Reading a nanobody interface, change by change

The target is a predicted transcriptional regulator, or possibly one domain of it: MSTIPDWMKDTLRSLRIKFGYSQSEAALLLGISKKTLQLWEKNSGVVSFSKMEVIEEVYNTPRDYIFFGDESAFSEIMKRRVI

The starting binder is a nanobody of 126 residues: EVQLVESGGGVVQPGGSLRLSCAASGFTFSRRRMYWYRQAAGIERELIASINAEGIGNYVDSVKGRFTISRDNSENTMYLQMNSLRAEDTGLYYCAKRDPSLLRRYVEHRDELFVWGQGTLVTVSS

In silico complex, binder last:
């Protein structure tokens, strides 16, 4: 499906920061609770398919460019690409 | 072209009610998430409510329980019912939709990612 390497993707947290949204504001834009957004930013692998369209719209980013998974897993991917 | 036109603003006493309308055209309204923002003098626009295509609303804490967002997809119109109004609710109320394209990755201000109406003024004064 996606040919975008994971190290070229953004996390939900990095996208929110890019747009200058607080967690409360981003949650309202996404139509979820702040607590749910906090859980998603820690591990976006739990995000359901039905929420991906609104995520793309709010962060103006196609889902193929968004990393969905555990934040620690993304950090490990980034470490391997620095070299 | 895409247009959003707010109406229903006015002057009301504290504790009063107003119903705002947002007439939409130029896009498939029934498929789009819509937003209400407000702007008090000297302050940036504040997102206060959102509504998805299915009609489920979400609210900022300061209006929760007092404001109700709704939509009539057959009339291409979104509403904001505002009850128990307070002086701090005074401001210019805007409806908005996200109209970002993938080509708008680099904007100088995030407001540029939205299509805005002209606003409708709500004044709550005793």
């Amino acid at each position: 499906m996606s040919t975008i390497p994971d190290w070229m993707k953004d996390t939900l947290r990095s996208l929110r920061i890019k747009f200058g949204y607080s967690q409360s504001e981003a949650a309202l834009l996404l139509g979820i609770s702040k607590k749910t957004l906090q859980l998603w930013e820690k591990n976006s692998g739990v995000v359901s398919f039905s929420k991906m369209e609104v995520i793309e719209e709010v962060y103006n980013t196609p889902r193929d460019y968004i990393f969905f998974g555990d934040e620690s897993a993304f950090s490990e991917i980034m470490k391997r690409r620095v070299i | 072209e895409v247009q959003l036109v707010e109406s229903g603003g006015g002057v009301v006493q504290p504790g009063g009610s107003l119903r705002l309308s947002c007439a939409a055209s130029g896009f498939t309204f029934s498929r789009r998430r819509m937003y209400w923002y407000r702007q008090a003098a000297g302050i940036e626009r504040e997102l206060i409510a959102s509504i998805n295509a299915e009609g489920i609303g979400n609210y900022v804490d300061s209006v929760k329980g007092r404001f109700t967002i709704s939509r009539d997809n057959s009339e291409n119109t979104m509403y904001l019912q505002m009850n128990s109004l307070r002086a701090e609710d005074t401001g210019l109320y805007y409806c908005a939709k996200r109209d970002p394209s993938l080509l708008r990755r680099y904007v100088e201000h995030r407001d540029e990612l939205f299509v805005w109406g002209q606003g409708t003024l709500v004044t709550v004064s005793s």

The site joins two stretches of the target, each part helix and part loop. One holds F19, G20, Y21, E25 and the run from L28 to I32; the other extends from K51 to P62 and includes the acidic E53 and E57 and the hydrophobic V54 and V58. The nanobody meets them with its three binding loops, CDR1, CDR2 and CDR3, and its framework residue L47. Numbering runs sequentially along each chain and follows no antibody scheme.

Every structure and every effect on binding here is calculated, and none is measured. Each step changes the incumbent, the best design so far, and is carried forward only if it improves on it.

Problem 1. What follows from N to V at position 58 and R to Y at position 104?

Solution. Computed binding goes down sharply. In the starting binder, N58 in CDR2 rests against target G31, and the backbone of R104 in CDR3 hydrogen-bonds to target N60. The variant cannot be placed reliably on the target, so its contacts are unknown, and neither change can be singled out.

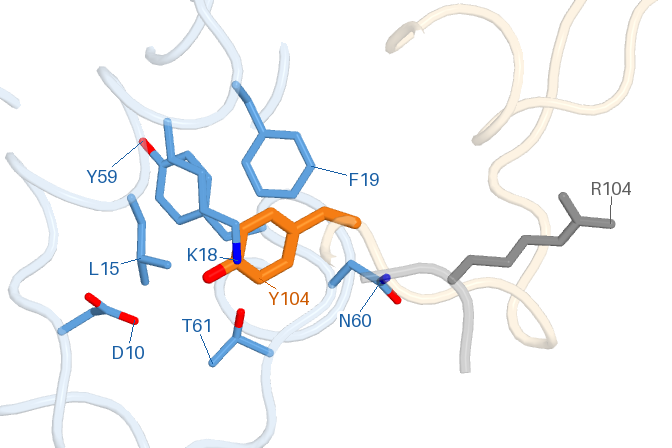
R to Y at position 104, laid onto the incumbent's pose near target K18, F19 and N60, with the old side chain gray, the new one orange and target residues blue. These views use one predicted model apiece and draw its polar contacts as dashes; the discussion ignores those that don't recur across predictions.

Problem 2. What does R to D at position 110 do?

Solution. Computed binding goes down. R110 in CDR3 forms a salt bridge with target E25, lies against target Y21 and hydrogen-bonds to the backbone of target G20. The variant's placement is uncertain, but a short acidic side chain would plausibly be repelled by that glutamate.

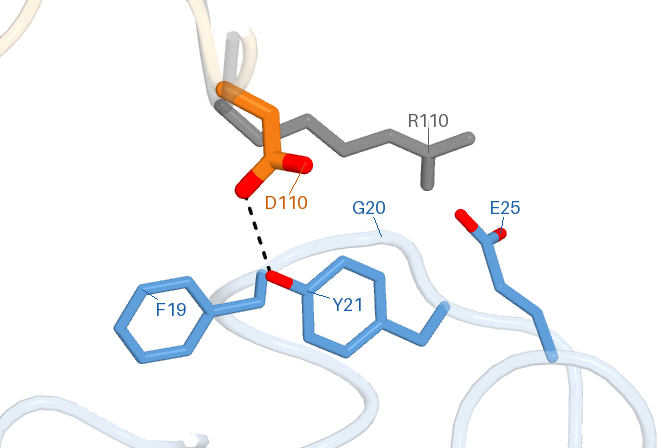
R to D at position 110, beside target F19, G20, Y21 and E25.

Problem 3. How does R to Y at position 98 fare?

Solution. Computed binding drops. R98 in CDR3 lies along target E57 and V58 and hydrogen-bonds to the latter's backbone. No dependable arrangement emerges for the variant; a broad, rigid ring may fit poorly where a flexible chain fits.

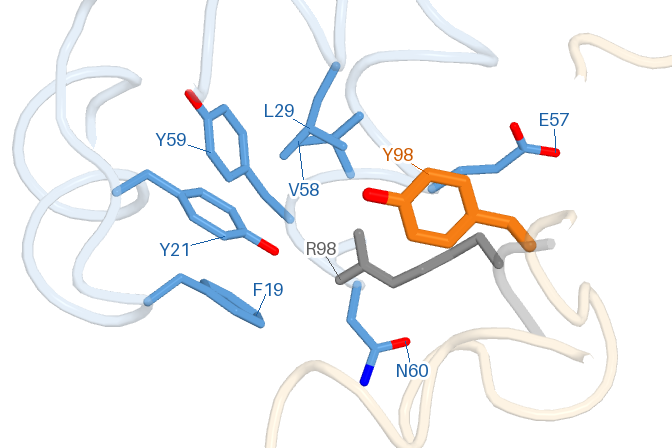
R to Y at position 98, near target L29, E57 and V58.

Problem 4. What about R to S at position 98?

Solution. Computed binding holds level, and the incumbent stays. Serine trades arginine's contacts for a hydrogen bond to target E57. Elsewhere, binder L103 settles against target P62, while binder R33 comes near the similarly positive target K51. These shifts may offset one another, and arginine appears dispensable at position 98.

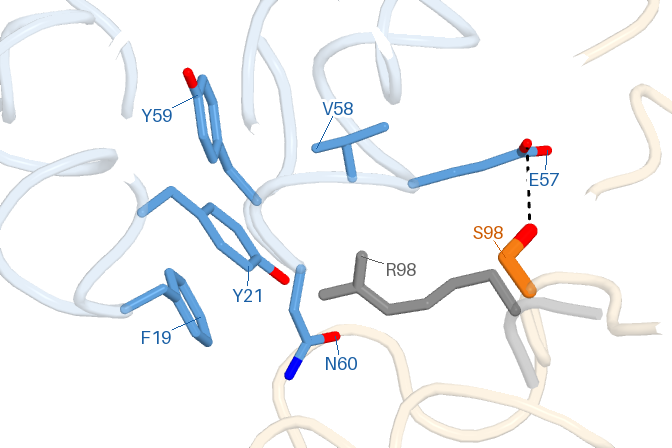
R to S at position 98, near target E57, V58 and N60.

Problem 5. What comes of P to N at position 100 with R to I at position 110?

Solution. Computed binding goes down. P100 in CDR3 only grazes target E57, though proline may help shape the loop. Isoleucine cannot reproduce the salt bridge or side-chain hydrogen bonding of binder R110. Either change could matter, and there is no trustworthy model of the complex to consult.

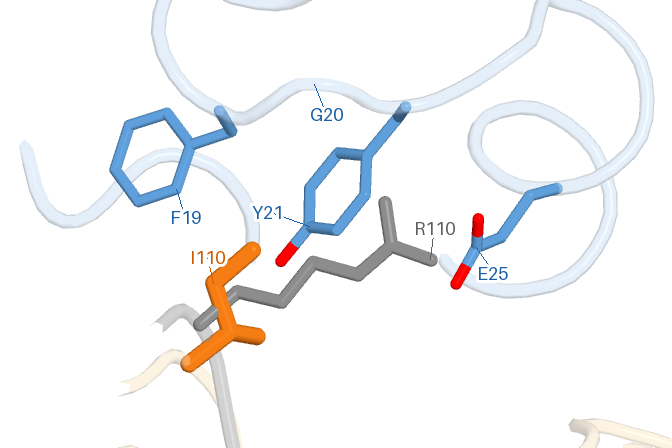
R to I at position 110, beside target G20, Y21 and E25.

Problem 6. What happens with R to Y at position 98 and R to H at position 105?

Solution. Computed binding falls steeply, and the binder's placement is unresolved. The loss exceeds that from tyrosine alone in step 3, which suggests that histidine adds a cost in this pairing. R105 in CDR3 only brushes target N60 beforehand, so its contacts do not explain why.

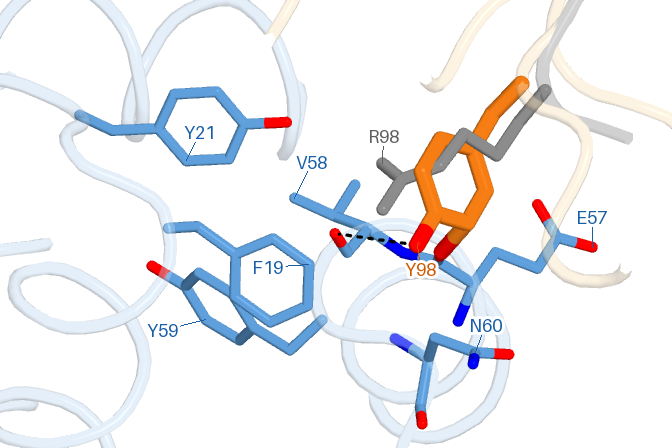
R to Y at position 98, near target E57, V58 and Y59.

Problem 7. How do R to K at position 32 and R to L at position 98 fare together?

Solution. Computed binding is essentially unchanged, so neither is kept. K32 in CDR1 preserves the salt bridge to target E57, and binder L98 still lies against target E57 and V58, without the hydrogen bond. Binder R33 leaves target V54 and nears target K51, while binder N58 loses contact with target G31.

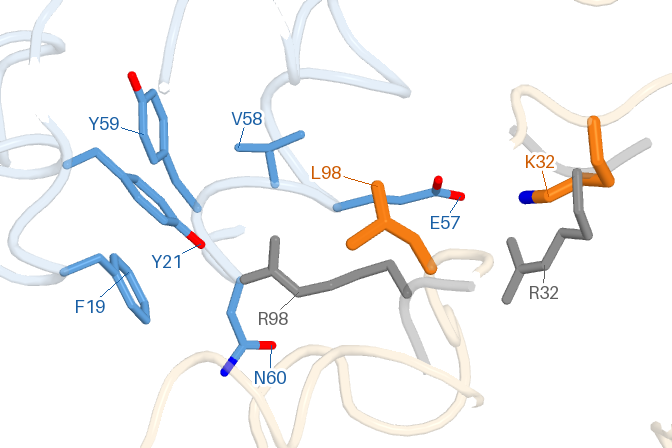
R to L at position 98 and R to K at position 32, with target E57 and V58.

Problem 8. What follows from Y to P at position 59 and L to T at position 113?

Solution. Computed binding goes down. Binder Y59 in CDR2 hardly reaches target L28, whereas L113 in CDR3 sits against target F19 and N60. Threonine may cover the phenyl ring less well, and proline may distort the backbone, but the variant yields no reliable structure to support either idea.

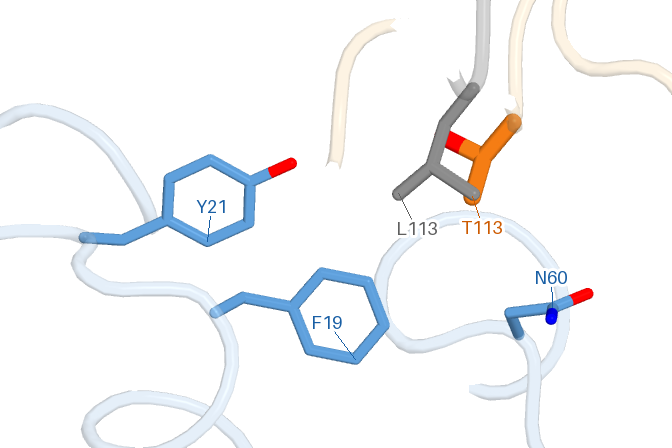
L to T at position 113, beside target F19, Y21 and N60.

Problem 9. What happens with R to Q at position 33 and R to L at position 98?

Solution. Computed binding goes up, and this variant becomes the incumbent. In CDR1, Q33 exchanges arginine's contact with target V54 for a hydrogen bond to the backbone of target L29. Binder L98 keeps the packing against target E57 and V58. Binder R32 gains a salt bridge to target E53, and binder N58 comes away from target G31.

The level result with leucine in step 7 points toward glutamine, perhaps because it removes a positive charge near target K51. That step also changes position 32, however, so the comparison is only suggestive.

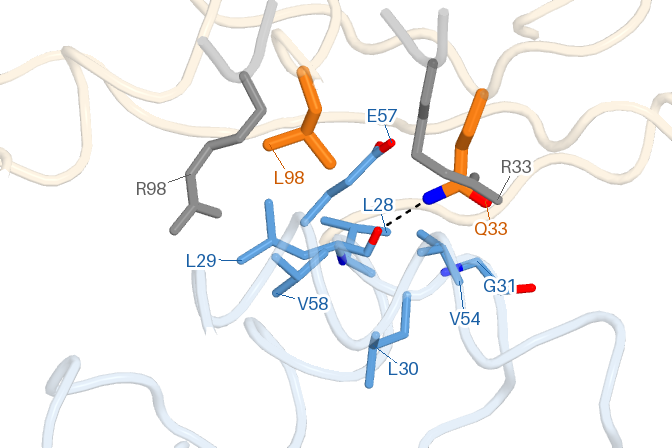
R to Q at position 33 and R to L at position 98, with target L29, V54, E57 and V58.

Problem 10. What does R to S at position 105 do?

Solution. Computed binding stays about the same, and arginine remains. In the incumbent, the backbone of R105 hydrogen-bonds to target N60, while serine makes no lasting contact. That bond apparently contributes little by itself.

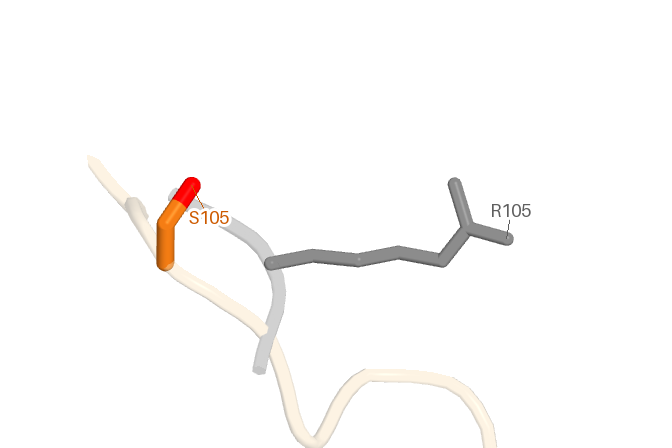
R to S at position 105, with no target residue close enough to be drawn.

Problem 11. How does N to T at position 52 fare?

Solution. Computed binding rises, and threonine is carried forward. N52 in CDR2 hydrogen-bonds to the backbone of target G31, whereas T52 nestles against that residue. This lone change earns the credit. Glycine leaves its backbone exposed, and a compact, partly nonpolar side chain may cover it more favorably than an amide that must shed water to bond.

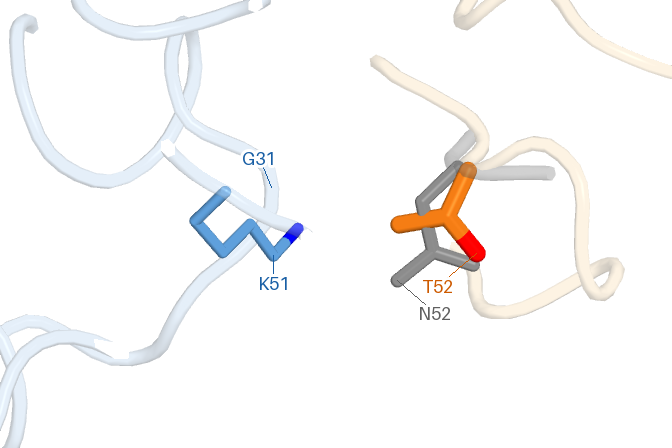
N to T at position 52, near target G31 and K51.

Problem 12. What comes of R to H at position 32 with Q to L at position 33?

Solution. Computed binding holds steady, leaving the incumbent in place. Binder H32 loses the salt bridge to target E57. Binder L33 gives up the hydrogen bond to target L29 for hydrophobic contact with target V54, and binder P100 moves against target E57. The new packing may compensate for the lost polar contacts.

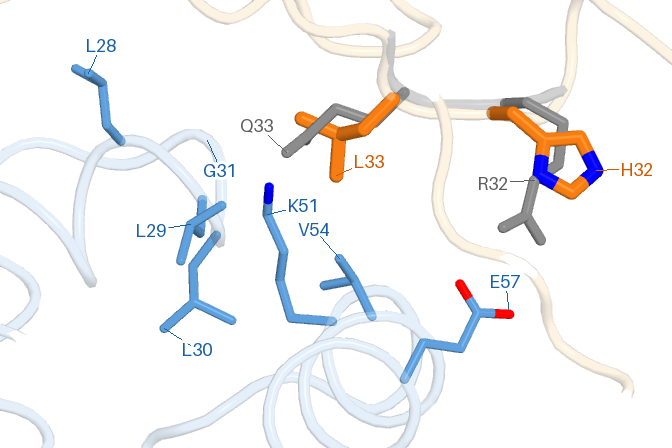
Q to L at position 33 and R to H at position 32, with target L29, V54 and E57.

Problem 13. What follows from L to F at position 102 and R to G at position 110?

Solution. Computed binding is about level, and the pair is not kept. Either residue at position 102 in CDR3 merely skims target N60. Glycine loses arginine's hydrogen bonds to the backbone of target F19 and G20, and most of its contact with target Y21. The contacts do not explain this tolerance, which suggests that step 2 reflects the arrival of aspartate as well as any loss of arginine.

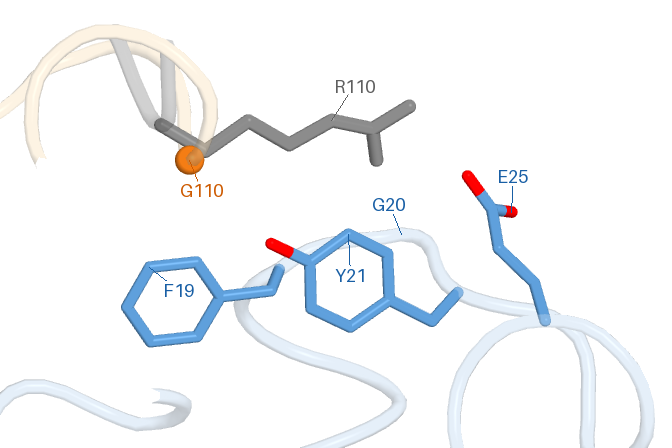
R to G at position 110, beside target F19, G20, Y21 and E25.

Problem 14. What happens with Y to V at position 35 and L to D at position 98?

Solution. Computed binding goes down a long way. Y35 in CDR1 both presses against target L29 and hydrogen-bonds to its backbone, a double role valine cannot fill. Aspartate would put a negative charge where leucine meets target E57 and V58. Both are plausible costs, but they come together and the variant's position on the target is uncertain.

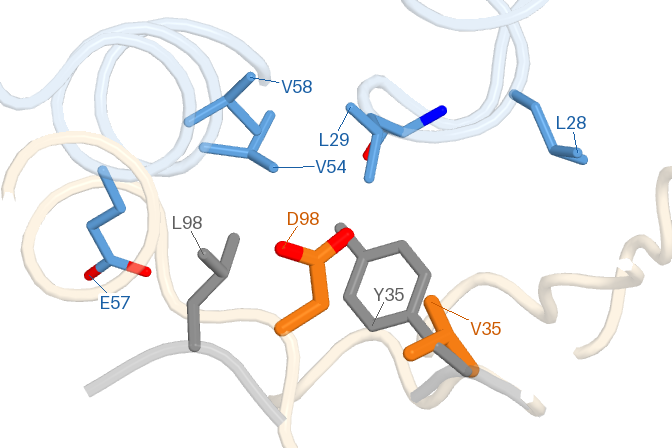
L to D at position 98 and Y to V at position 35, laid onto the incumbent's pose near target L29, E57 and V58.

Problem 15. How do R to K at position 32 and Y to V at position 59 fare?

Solution. Computed binding shows no clear shift, so the incumbent stands. Lysine again maintains the salt bridge to target E57, suggesting that either positive side chain serves. Binder position 59 remains at the fringe of target L28 with valine as with tyrosine.

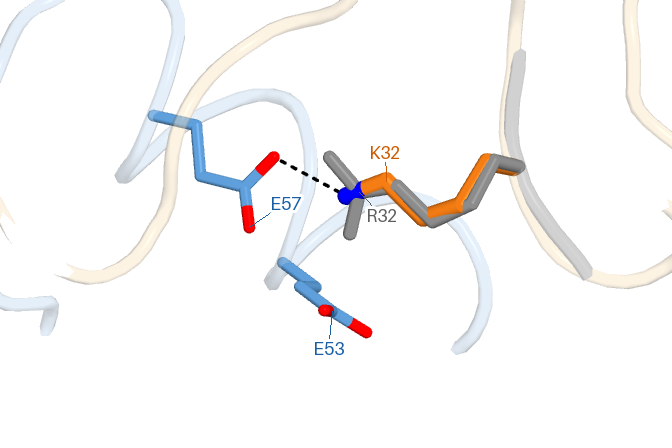
R to K at position 32, near target E53 and E57.

Problem 16. What comes of Q to Y at position 33 with R to G at position 104?

Solution. Computed binding goes up, and both changes enter the incumbent. Binder Y33 drops the bond to the backbone of target L29, but lies against target L30 and V54 and hydrogen-bonds to target K51. A ring tipped with a hydroxyl seems suited to this mixed surface. Binder G104 replaces arginine's contact with target P62 by a backbone hydrogen bond to target N60, perhaps helped by glycine's flexibility. The gain belongs to the pair.

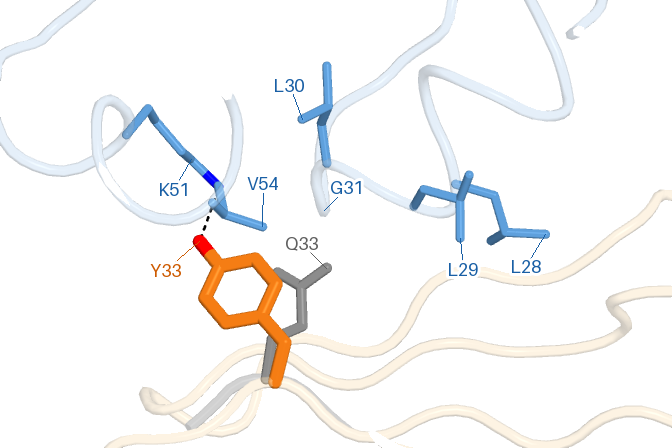
Q to Y at position 33, among target L29, L30, K51 and V54.

Problem 17. What follows from Y to Q at position 33 and N to Y at position 58?

Solution. Computed binding stays much the same, and neither change is kept. Binder Q33 loses the ring's packing but hydrogen-bonds to target K51 and the backbone of target L29. Binder Y58 covers target L28, G31 and I32, which asparagine scarcely reaches, and bonds to that glycine's backbone. Meanwhile, binder S50 loses its packing against target L28, and binder R110 its salt bridge to target E25. Gains and losses may cancel.

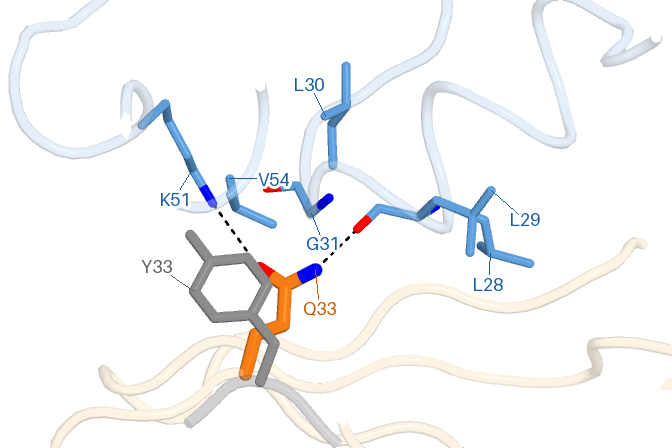
Y to Q at position 33, among target L29, L30, K51 and V54.

Problem 18. What does R to K at position 31 do?

Solution. Computed binding is effectively unchanged, and arginine stays. R31 in CDR1 makes only glancing contact with target E53, and lysine has no persistent partner, as might be expected at the edge of an interface.

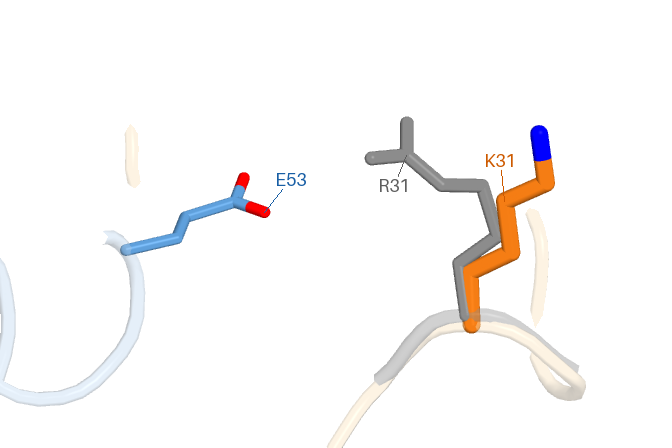
R to K at position 31, near target E53.

The best design overall comes from step 16. It differs from the start by Y33, T52, L98 and G104, its modelled interface is confident, and its computed binding is far stronger.

Its sequence is: EVQLVESGGGVVQPGGSLRLSCAASGFTFSRRYMYWYRQAAGIERELIASITAEGIGNYVDSVKGRFTISRDNSENTMYLQMNSLRAEDTGLYYCAKLDPSLLGRYVEHRDELFVWGQGTLVTVSS

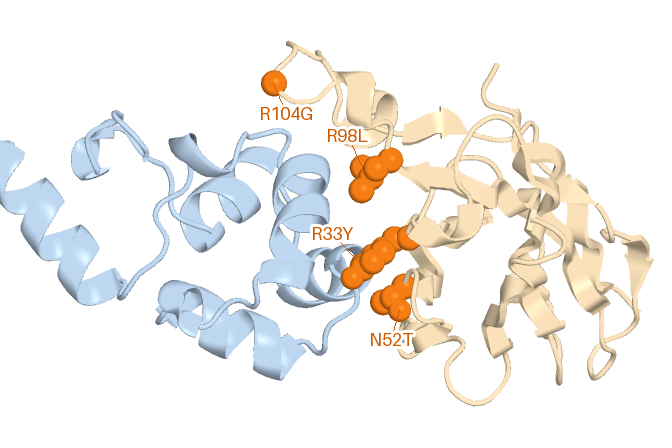
The whole final complex, with the target pale blue, the binder pale orange and the side chains that differ from the start as orange spheres.

The predictions favor a binder that covers the target's L28 to G31 stretch while bonding to its backbone. Binder Y35, L47, S50 and F114 surround target L28 and L29, and threonine is preferred to asparagine at position 52, against target G31. Near target K51 and V54, the favored designs have an uncharged residue at position 33, where tyrosine offers both packing and a hydrogen bond.

Across the rest of the site, the predictions support arginine or lysine at binder position 32 facing target E57, and leucine at position 98 against target E57 and V58. Binder L103, the backbone at positions 104 and 105, and L113 gather around target N60. Binder R110 complements target E25, although glycine is tolerated there in one pairing.

The clearest things to avoid are tyrosine at position 98 and aspartate at position 110, each of which lowers computed binding alone. Caution also applies to valine at 35, aspartate at 98, proline at 59 and threonine at 113, although the predictions count against these only in pairs.